# Mutational analysis of a minibinder against a Paenibacillus phage tail terminator family protein

The target was a phage tail terminator family protein from Paenibacillus.

Target sequence: MIETLNGIKGKLHELEPEIPIYNEQVGEGNQGPAFLVMQIKSEQLNGLNGRYIRTTQYDVEYFPDLNSPSKIEDCRSMGERLYEALAFINVNGQIRAKAMSYEIINRVLHFHVNFTVTLFEEKPVEPKMQKLEEEVRT

Starting binder sequence: SREERERMKRELRRIAEEFDEVVDELEAEARKIGGKLGKKIIRALNLSEIAMSRIIARLLRELD

This is the structural model for those sequences.
Amino acid sequence: MIETLNGIKGKLHELEPEIPIYNEQVGEGNQGPAFLVMQIKSEQLNGLNGRYIRTTQYDVEYFPDLNSPSKIEDCRSMGERLYEALAFINVNGQIRAKAMSYEIINRVLHFHVNFTVTLFEEKPVEPKMQKLEEEVRT
Amino acid sequence: SREERERMKRELRRIAEEFDEVVDELEAEARKIGGKLGKKIIRALNLSEIAMSRIIARLLRELD
């Protein structure tokens, strides 16, 4: 989770190093453009042998410069750039986005992206010799 | 119902558009004021639009 968030922030920083990135609310004094990134959904599918798949959905909001005369076009342009920028993120290796979409509401870009990771729960260690002795005795 | 949810989504988008029109009108008045006060008013209006956008987006997600 936190690694996926950091992966997204890393790509946003590469794309626009001067644009601040917020987690809950934009700083009150901000007059230029800004990003805000939130996880909005998390799902887990448990599989065999301790394997599980976690899918997380993020909302990446882009707020154009307050003084821009072309905020809607700024949002559209950023939406197309985010399709490319967030197609892959770096989270201990590369992870590809599974689904992406955006809409523009009140001259703010709302970009949605899903990432899926396969995880394994740690198995208890069972010594083979100890297990064999138990089976024989019973 | 699905149809009721879609109707509410359409109304939410219409409300967002109407809010933008109000902001535009108030920004025009704030530009006539000008100076430090005009800029402060424009900033407040833009922050209000951002707040509205986040509310509308959240409501649309709840209706999915």

All structures and changes in binding were computed predictions, and none was checked experimentally.

## 1. N46→Y

Predicted affinity rose with N46→Y in binder helix 2. Asparagine had rested against target L66. Tyrosine kept that contact, reached target Q31 and hydrogen-bonded to the backbone of G32 and P64, while binder I42 also met L66. The longer side chain probably helped by bridging two target loops. This mutant became the parent sequence.

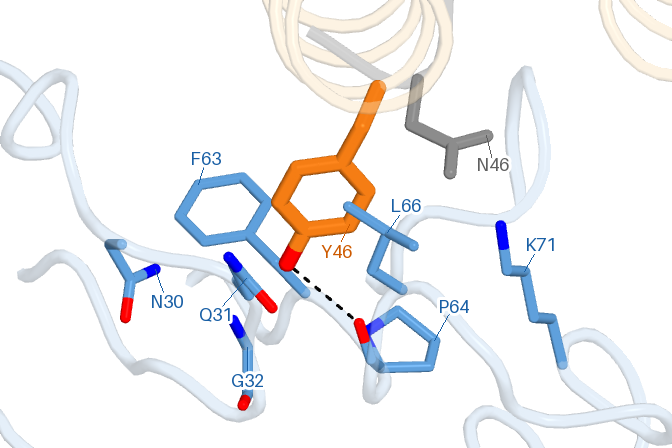
N46→Y with target Q31, G32, P64 and L66, showing the old side chain in gray, the new one in orange and target residues in blue. Only one of the repeated predictions is pictured each time, with dashes for its possible hydrogen bonds; the description keeps to bonds found in a majority of the models.

## 2. R54→F

R54→F in helix 2 was expected to reduce affinity sharply. Arginine had formed a salt bridge with target E61 and a hydrogen bond to the backbone of target E24. Phenylalanine lay against strand residues L36, M38 and E61, but this packing apparently could not replace the polar bonds. R54 was retained.

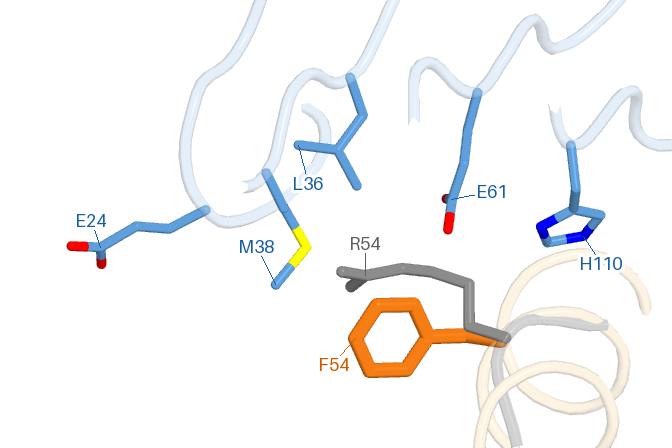
R54→F with target E24, L36, M38 and E61.

## 3. R43→K + Y46→F + M52→E

Computed binding went down steeply with R43→K + Y46→F + M52→E, all in helix 2. Binder position 43 stayed marginal, and E52 still touched target N106. F46 kept its packing on target Q31 and L66 but, lacking the hydroxyl, lost the backbone hydrogen bonds. The salt bridge from binder E49 to target R107 also disappeared. No single cause was isolated, and the mutant was discarded.

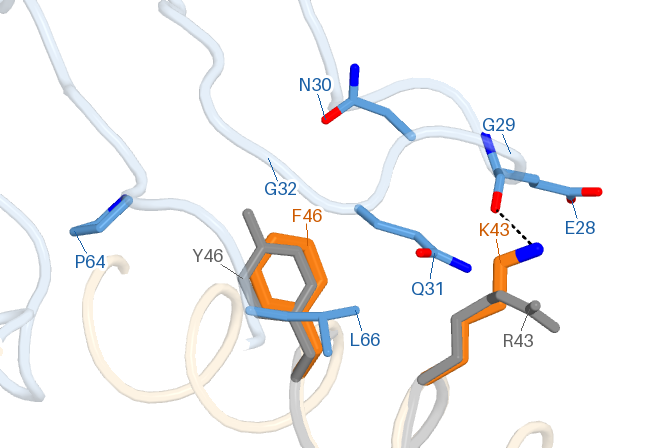
Y46→F and R43→K with target E28, Q31, G32, P64 and L66.

## 4. E6→R

E6→R in helix 1 left predicted affinity essentially unchanged. Neither side chain made lasting contact with the target, which probably explained why charge reversal was tolerated. The parent sequence was kept.

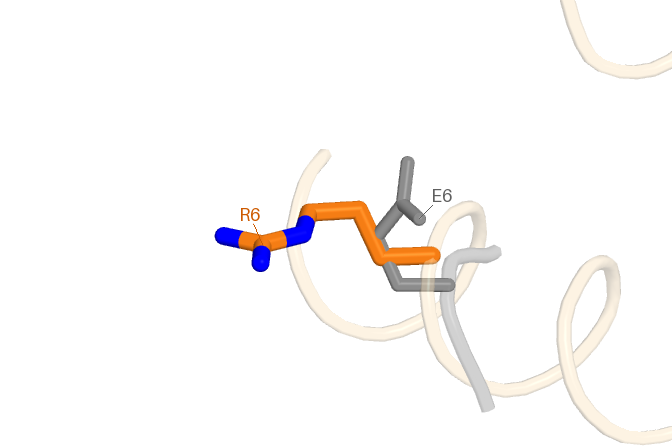
E6→R, with no target residue near enough to be drawn.

## 5. R31→E + E49→Q + I50→R

The combination R31→E + E49→Q + I50→R was predicted to boost binding. In helix 2, R50 preserved isoleucine's contact with target F63, added V26 and hydrogen-bonded to the N30 backbone. Binder R43 and Y46 gained bonds to the backbone of target E28 and Q31, respectively, and Y46 reached target K71.

These gains seemingly outweighed the loss of contacts between binder R31 and target N67, binder E49 and target R107, and binder I42 and target L66. The mutations were not tested separately, and all three entered the parent sequence.

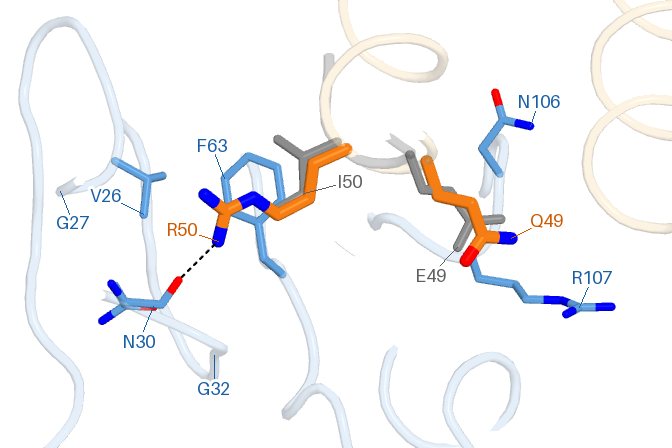
I50→R and E49→Q with target V26, N30, F63, N106 and R107.

## 6. A57→Y

Predicted affinity increased with A57→Y in helix 2. Alanine had touched only target H110, whereas tyrosine also covered D59 and I105 and hydrogen-bonded to D59. A ring with a polar tip plausibly suited this partly hydrophobic, partly charged strand surface. Contacts with the target loops shifted too: binder L47 met L66 and binder R50 gained bonds to N30 and G32, while R43 lost its bond to E28 and Y46 left Q31. The mutation was carried forward.

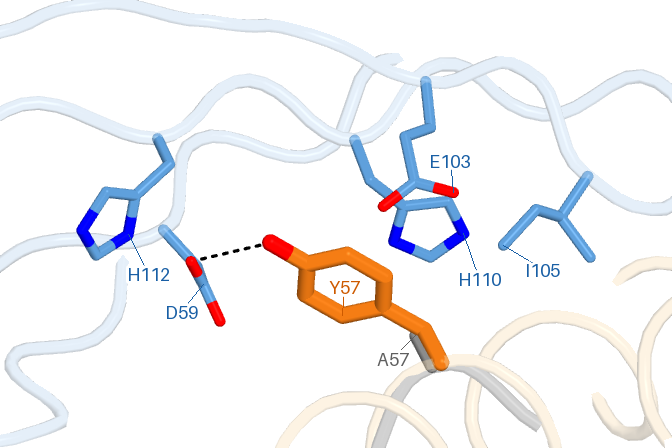
A57→Y with target D59, I105 and H110.

## 7. D20→Q + M52→N + S53→Q

With D20→Q + M52→N + S53→Q, predicted affinity fell greatly. All three original residues had contacted target N106, and S53 had also hydrogen-bonded to target H110 and the I105 backbone. The mutant could not be placed reliably on the target and was dropped. Crowding by the larger residue at 53 was one possible cause.

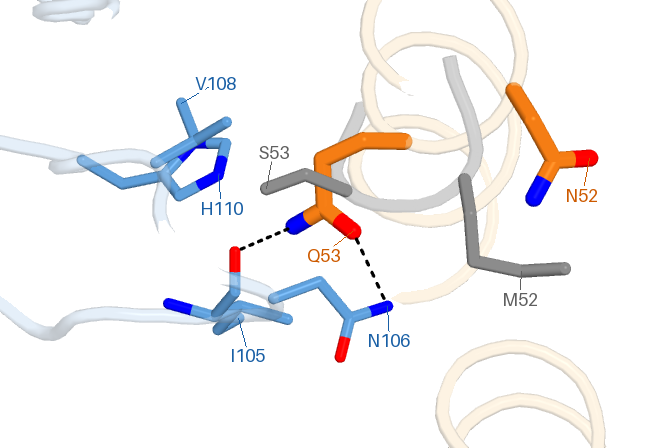
S53→Q and M52→N with target I105, N106, V108 and H110.

## 8. A16→Y + R50→M + Y57→L

A16→Y + R50→M + Y57→L was predicted to diminish binding severely, and no dependable model of the complex emerged. Methionine and leucine could not supply the hydrogen bonds from R50 to the target loops and from Y57 to target D59. Tyrosine also added bulk where the helix 1 backbone had met target N106. Any of these might have contributed, and none was adopted.

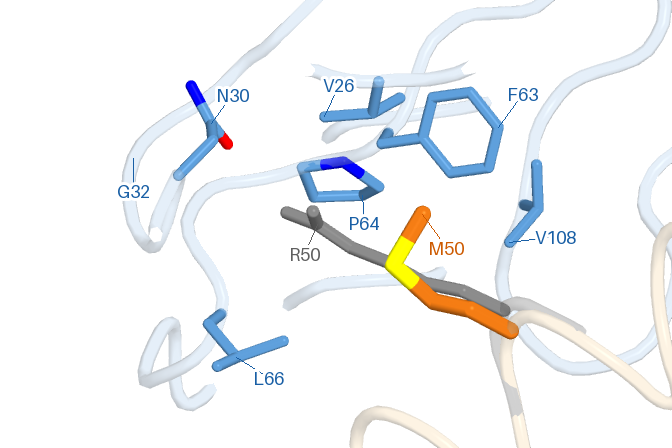
R50→M, overlaid on the parent's pose, with target N30, G32, F63, P64 and L66.

## 9. F19→N

Computed binding went down with F19→N in helix 1. Both residues only grazed target N106, so the contacts did not explain the decline. Phenylalanine may instead have supported packing between the binder's helices. It was retained.

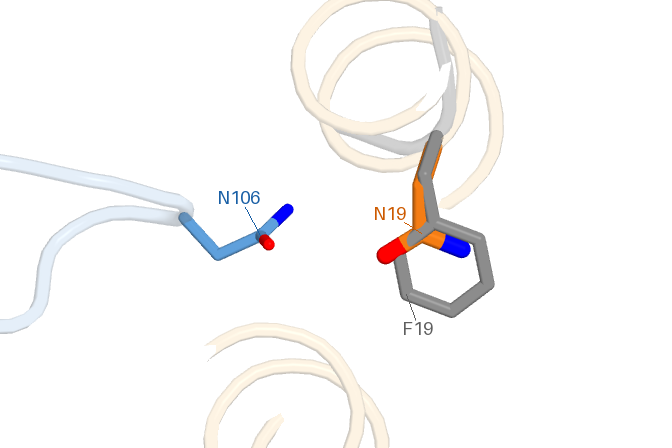
F19→N with target N106.

## 10. S53→D

S53→D in helix 2 caused a large decrease in predicted affinity. Serine had fitted among target I105, N106, V108 and H110, while the mutant had no trustworthy bound position. Aspartate was probably too large for this site, or its charge too costly to bury. The parent sequence stood.

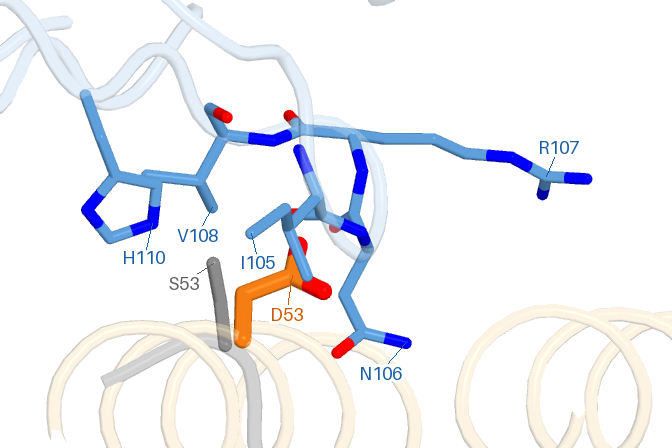
S53→D, overlaid on the parent's pose, with target I105, N106, V108 and H110.

## 11. D24→A

Predicted affinity fell sharply with D24→A in helix 1. The salt bridge to target R107 was lost, and alanine scarcely reached that residue. Binder D20 also stopped packing against R107. Binder E27 formed a substitute salt bridge, but this apparently did not compensate, and D24 was kept.

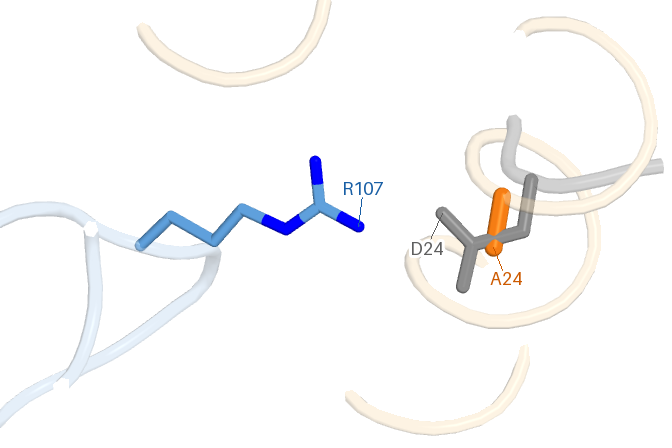
D24→A with target R107.

## 12. A16→G + L47→F + R61→Y

The mutant A16→G + L47→F + R61→Y was expected to reduce affinity. G16 preserved the backbone bond to target N106, and residue 47 moved from target L66 to N30. Y61 still lay against target H112 but traded the hydrogen bond there for one to target Q57, also touching I40. Binder R50 lost its hydrogen bonds to the loops while Y46 gained some, possibly an unfavorable exchange. The effects could not be separated, and the mutant was set aside.

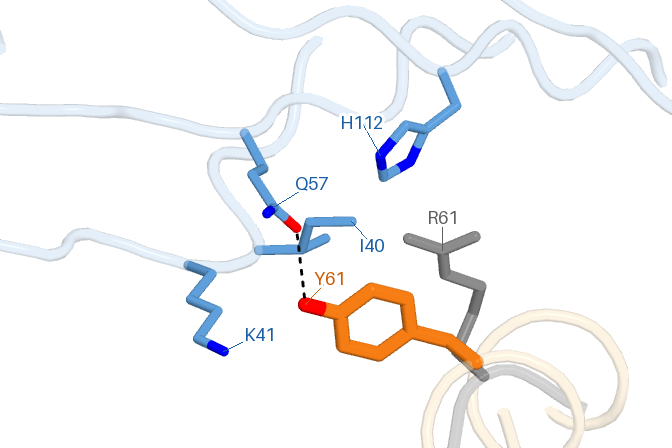
R61→Y with target I40, Q57 and H112.

## 13. S53→A

Computed binding went far down with S53→A. Alanine still contacted target N106 and V108 and made backbone hydrogen bonds, but serine's side-chain bonds to target H110 and the I105 backbone were gone. Although some loop contacts also shifted, the result suggested that small size was insufficient without the hydroxyl. Serine stayed.

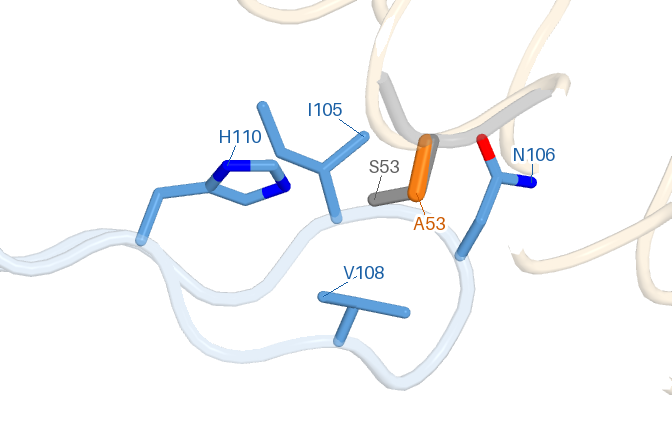
S53→A with target I105, N106, V108 and H110.

## 14. D24→Y

Predicted affinity decreased with D24→Y. Tyrosine replaced the salt bridge with packing against target R107, which again paired with binder E27. That packing may explain why the penalty was milder than with alanine. Neither neutral residue matched aspartate, which was retained.

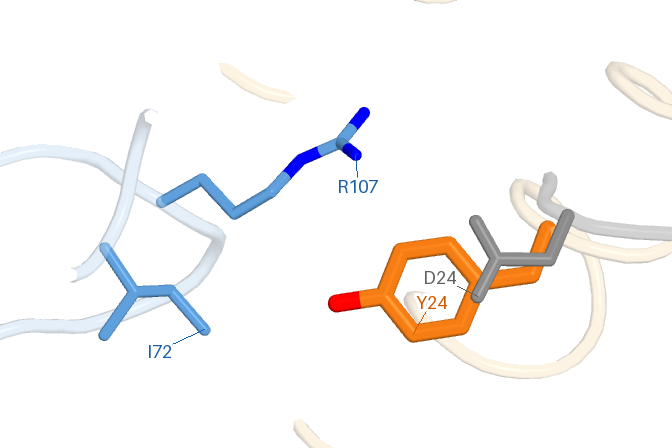
D24→Y with target I72 and R107.

## 15. M52→L

Computed binding held about level with M52→L in helix 2. Leucine rested against target N106 as methionine had, and binder R54 added packing on target E61. The two hydrophobic side chains appeared interchangeable here, and the parent sequence was unchanged.

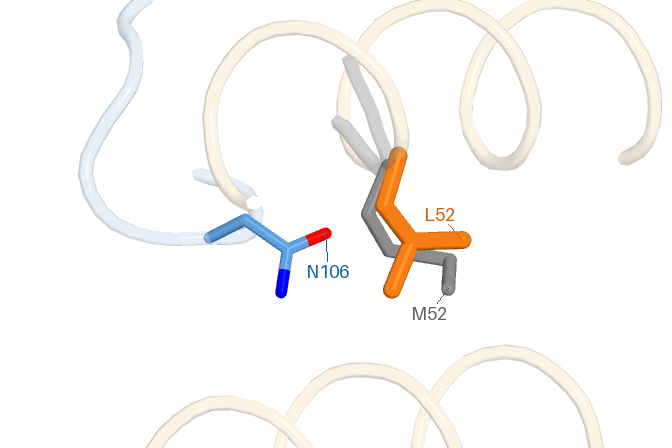
M52→L with target N106.

## 16. M52→Q + S53→V + R54→W

M52→Q + S53→V + R54→W was predicted to diminish binding greatly, and the mutant's placement on the target was uncertain. It lacked both the S53 hydroxyl and the R54 charge that had paired with target E61. The earlier single mutants made both losses plausible causes, though their shares were unknown. The mutant was rejected.

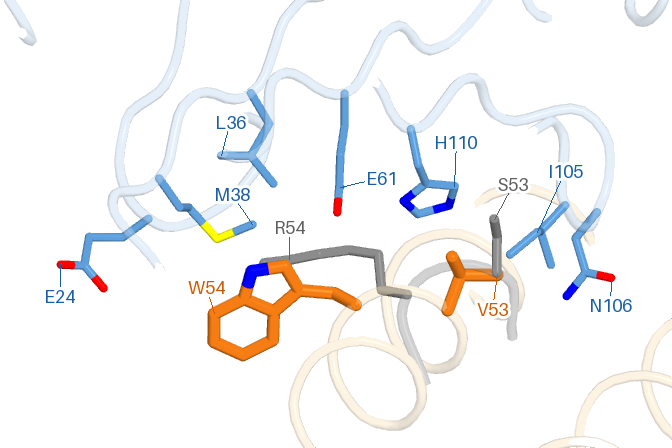
S53→V and R54→W with target E24, E61, I105, N106 and H110.

## Final design and interface preferences

The best design was mutant 6, carrying R31→E + N46→Y + E49→Q + I50→R + A57→Y. Its predicted affinity was far above that of the start, and its interface was modelled with confidence.

Final binder sequence: SREERERMKRELRRIAEEFDEVVDELEAEAEKIGGKLGKKIIRALYLSQRAMSRIIYRLLRELD

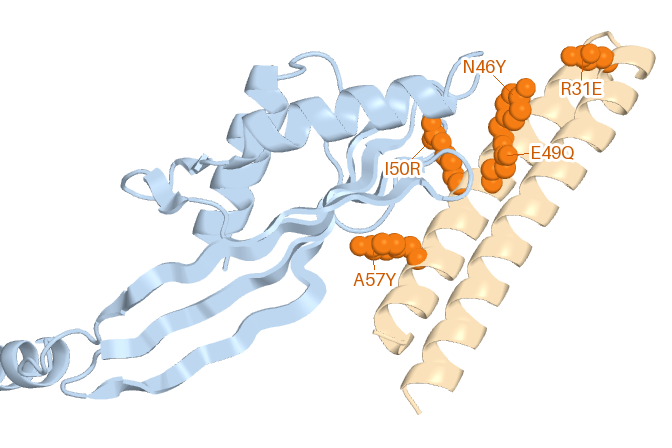
The final complex, with the target in pale blue, the binder in pale orange and side chains that differ from the start as orange spheres.

The predictions favored a binder anchored by well-placed polar groups: serine at 53 for target I105 and H110, arginine at 54 for target E61, and aspartate at 24 for target R107. They also favored long side chains able both to pack and to hydrogen-bond, namely tyrosine at 46 beside target L66 and tyrosine at 57 over target D59, I105 and H110. Arginine at 50, which held the bonds to the target G32 and P64 backbone in the final model, fitted this pattern but was never tested alone.

Arginine at binder position 6 and leucine at 52 were tolerated. The predictions argued against removing the hydroxyl or adding bulk or charge at 53, exchanging the salt bridges at 24 and 54 for neutral side chains, and replacing the hydrophobic F19 with asparagine.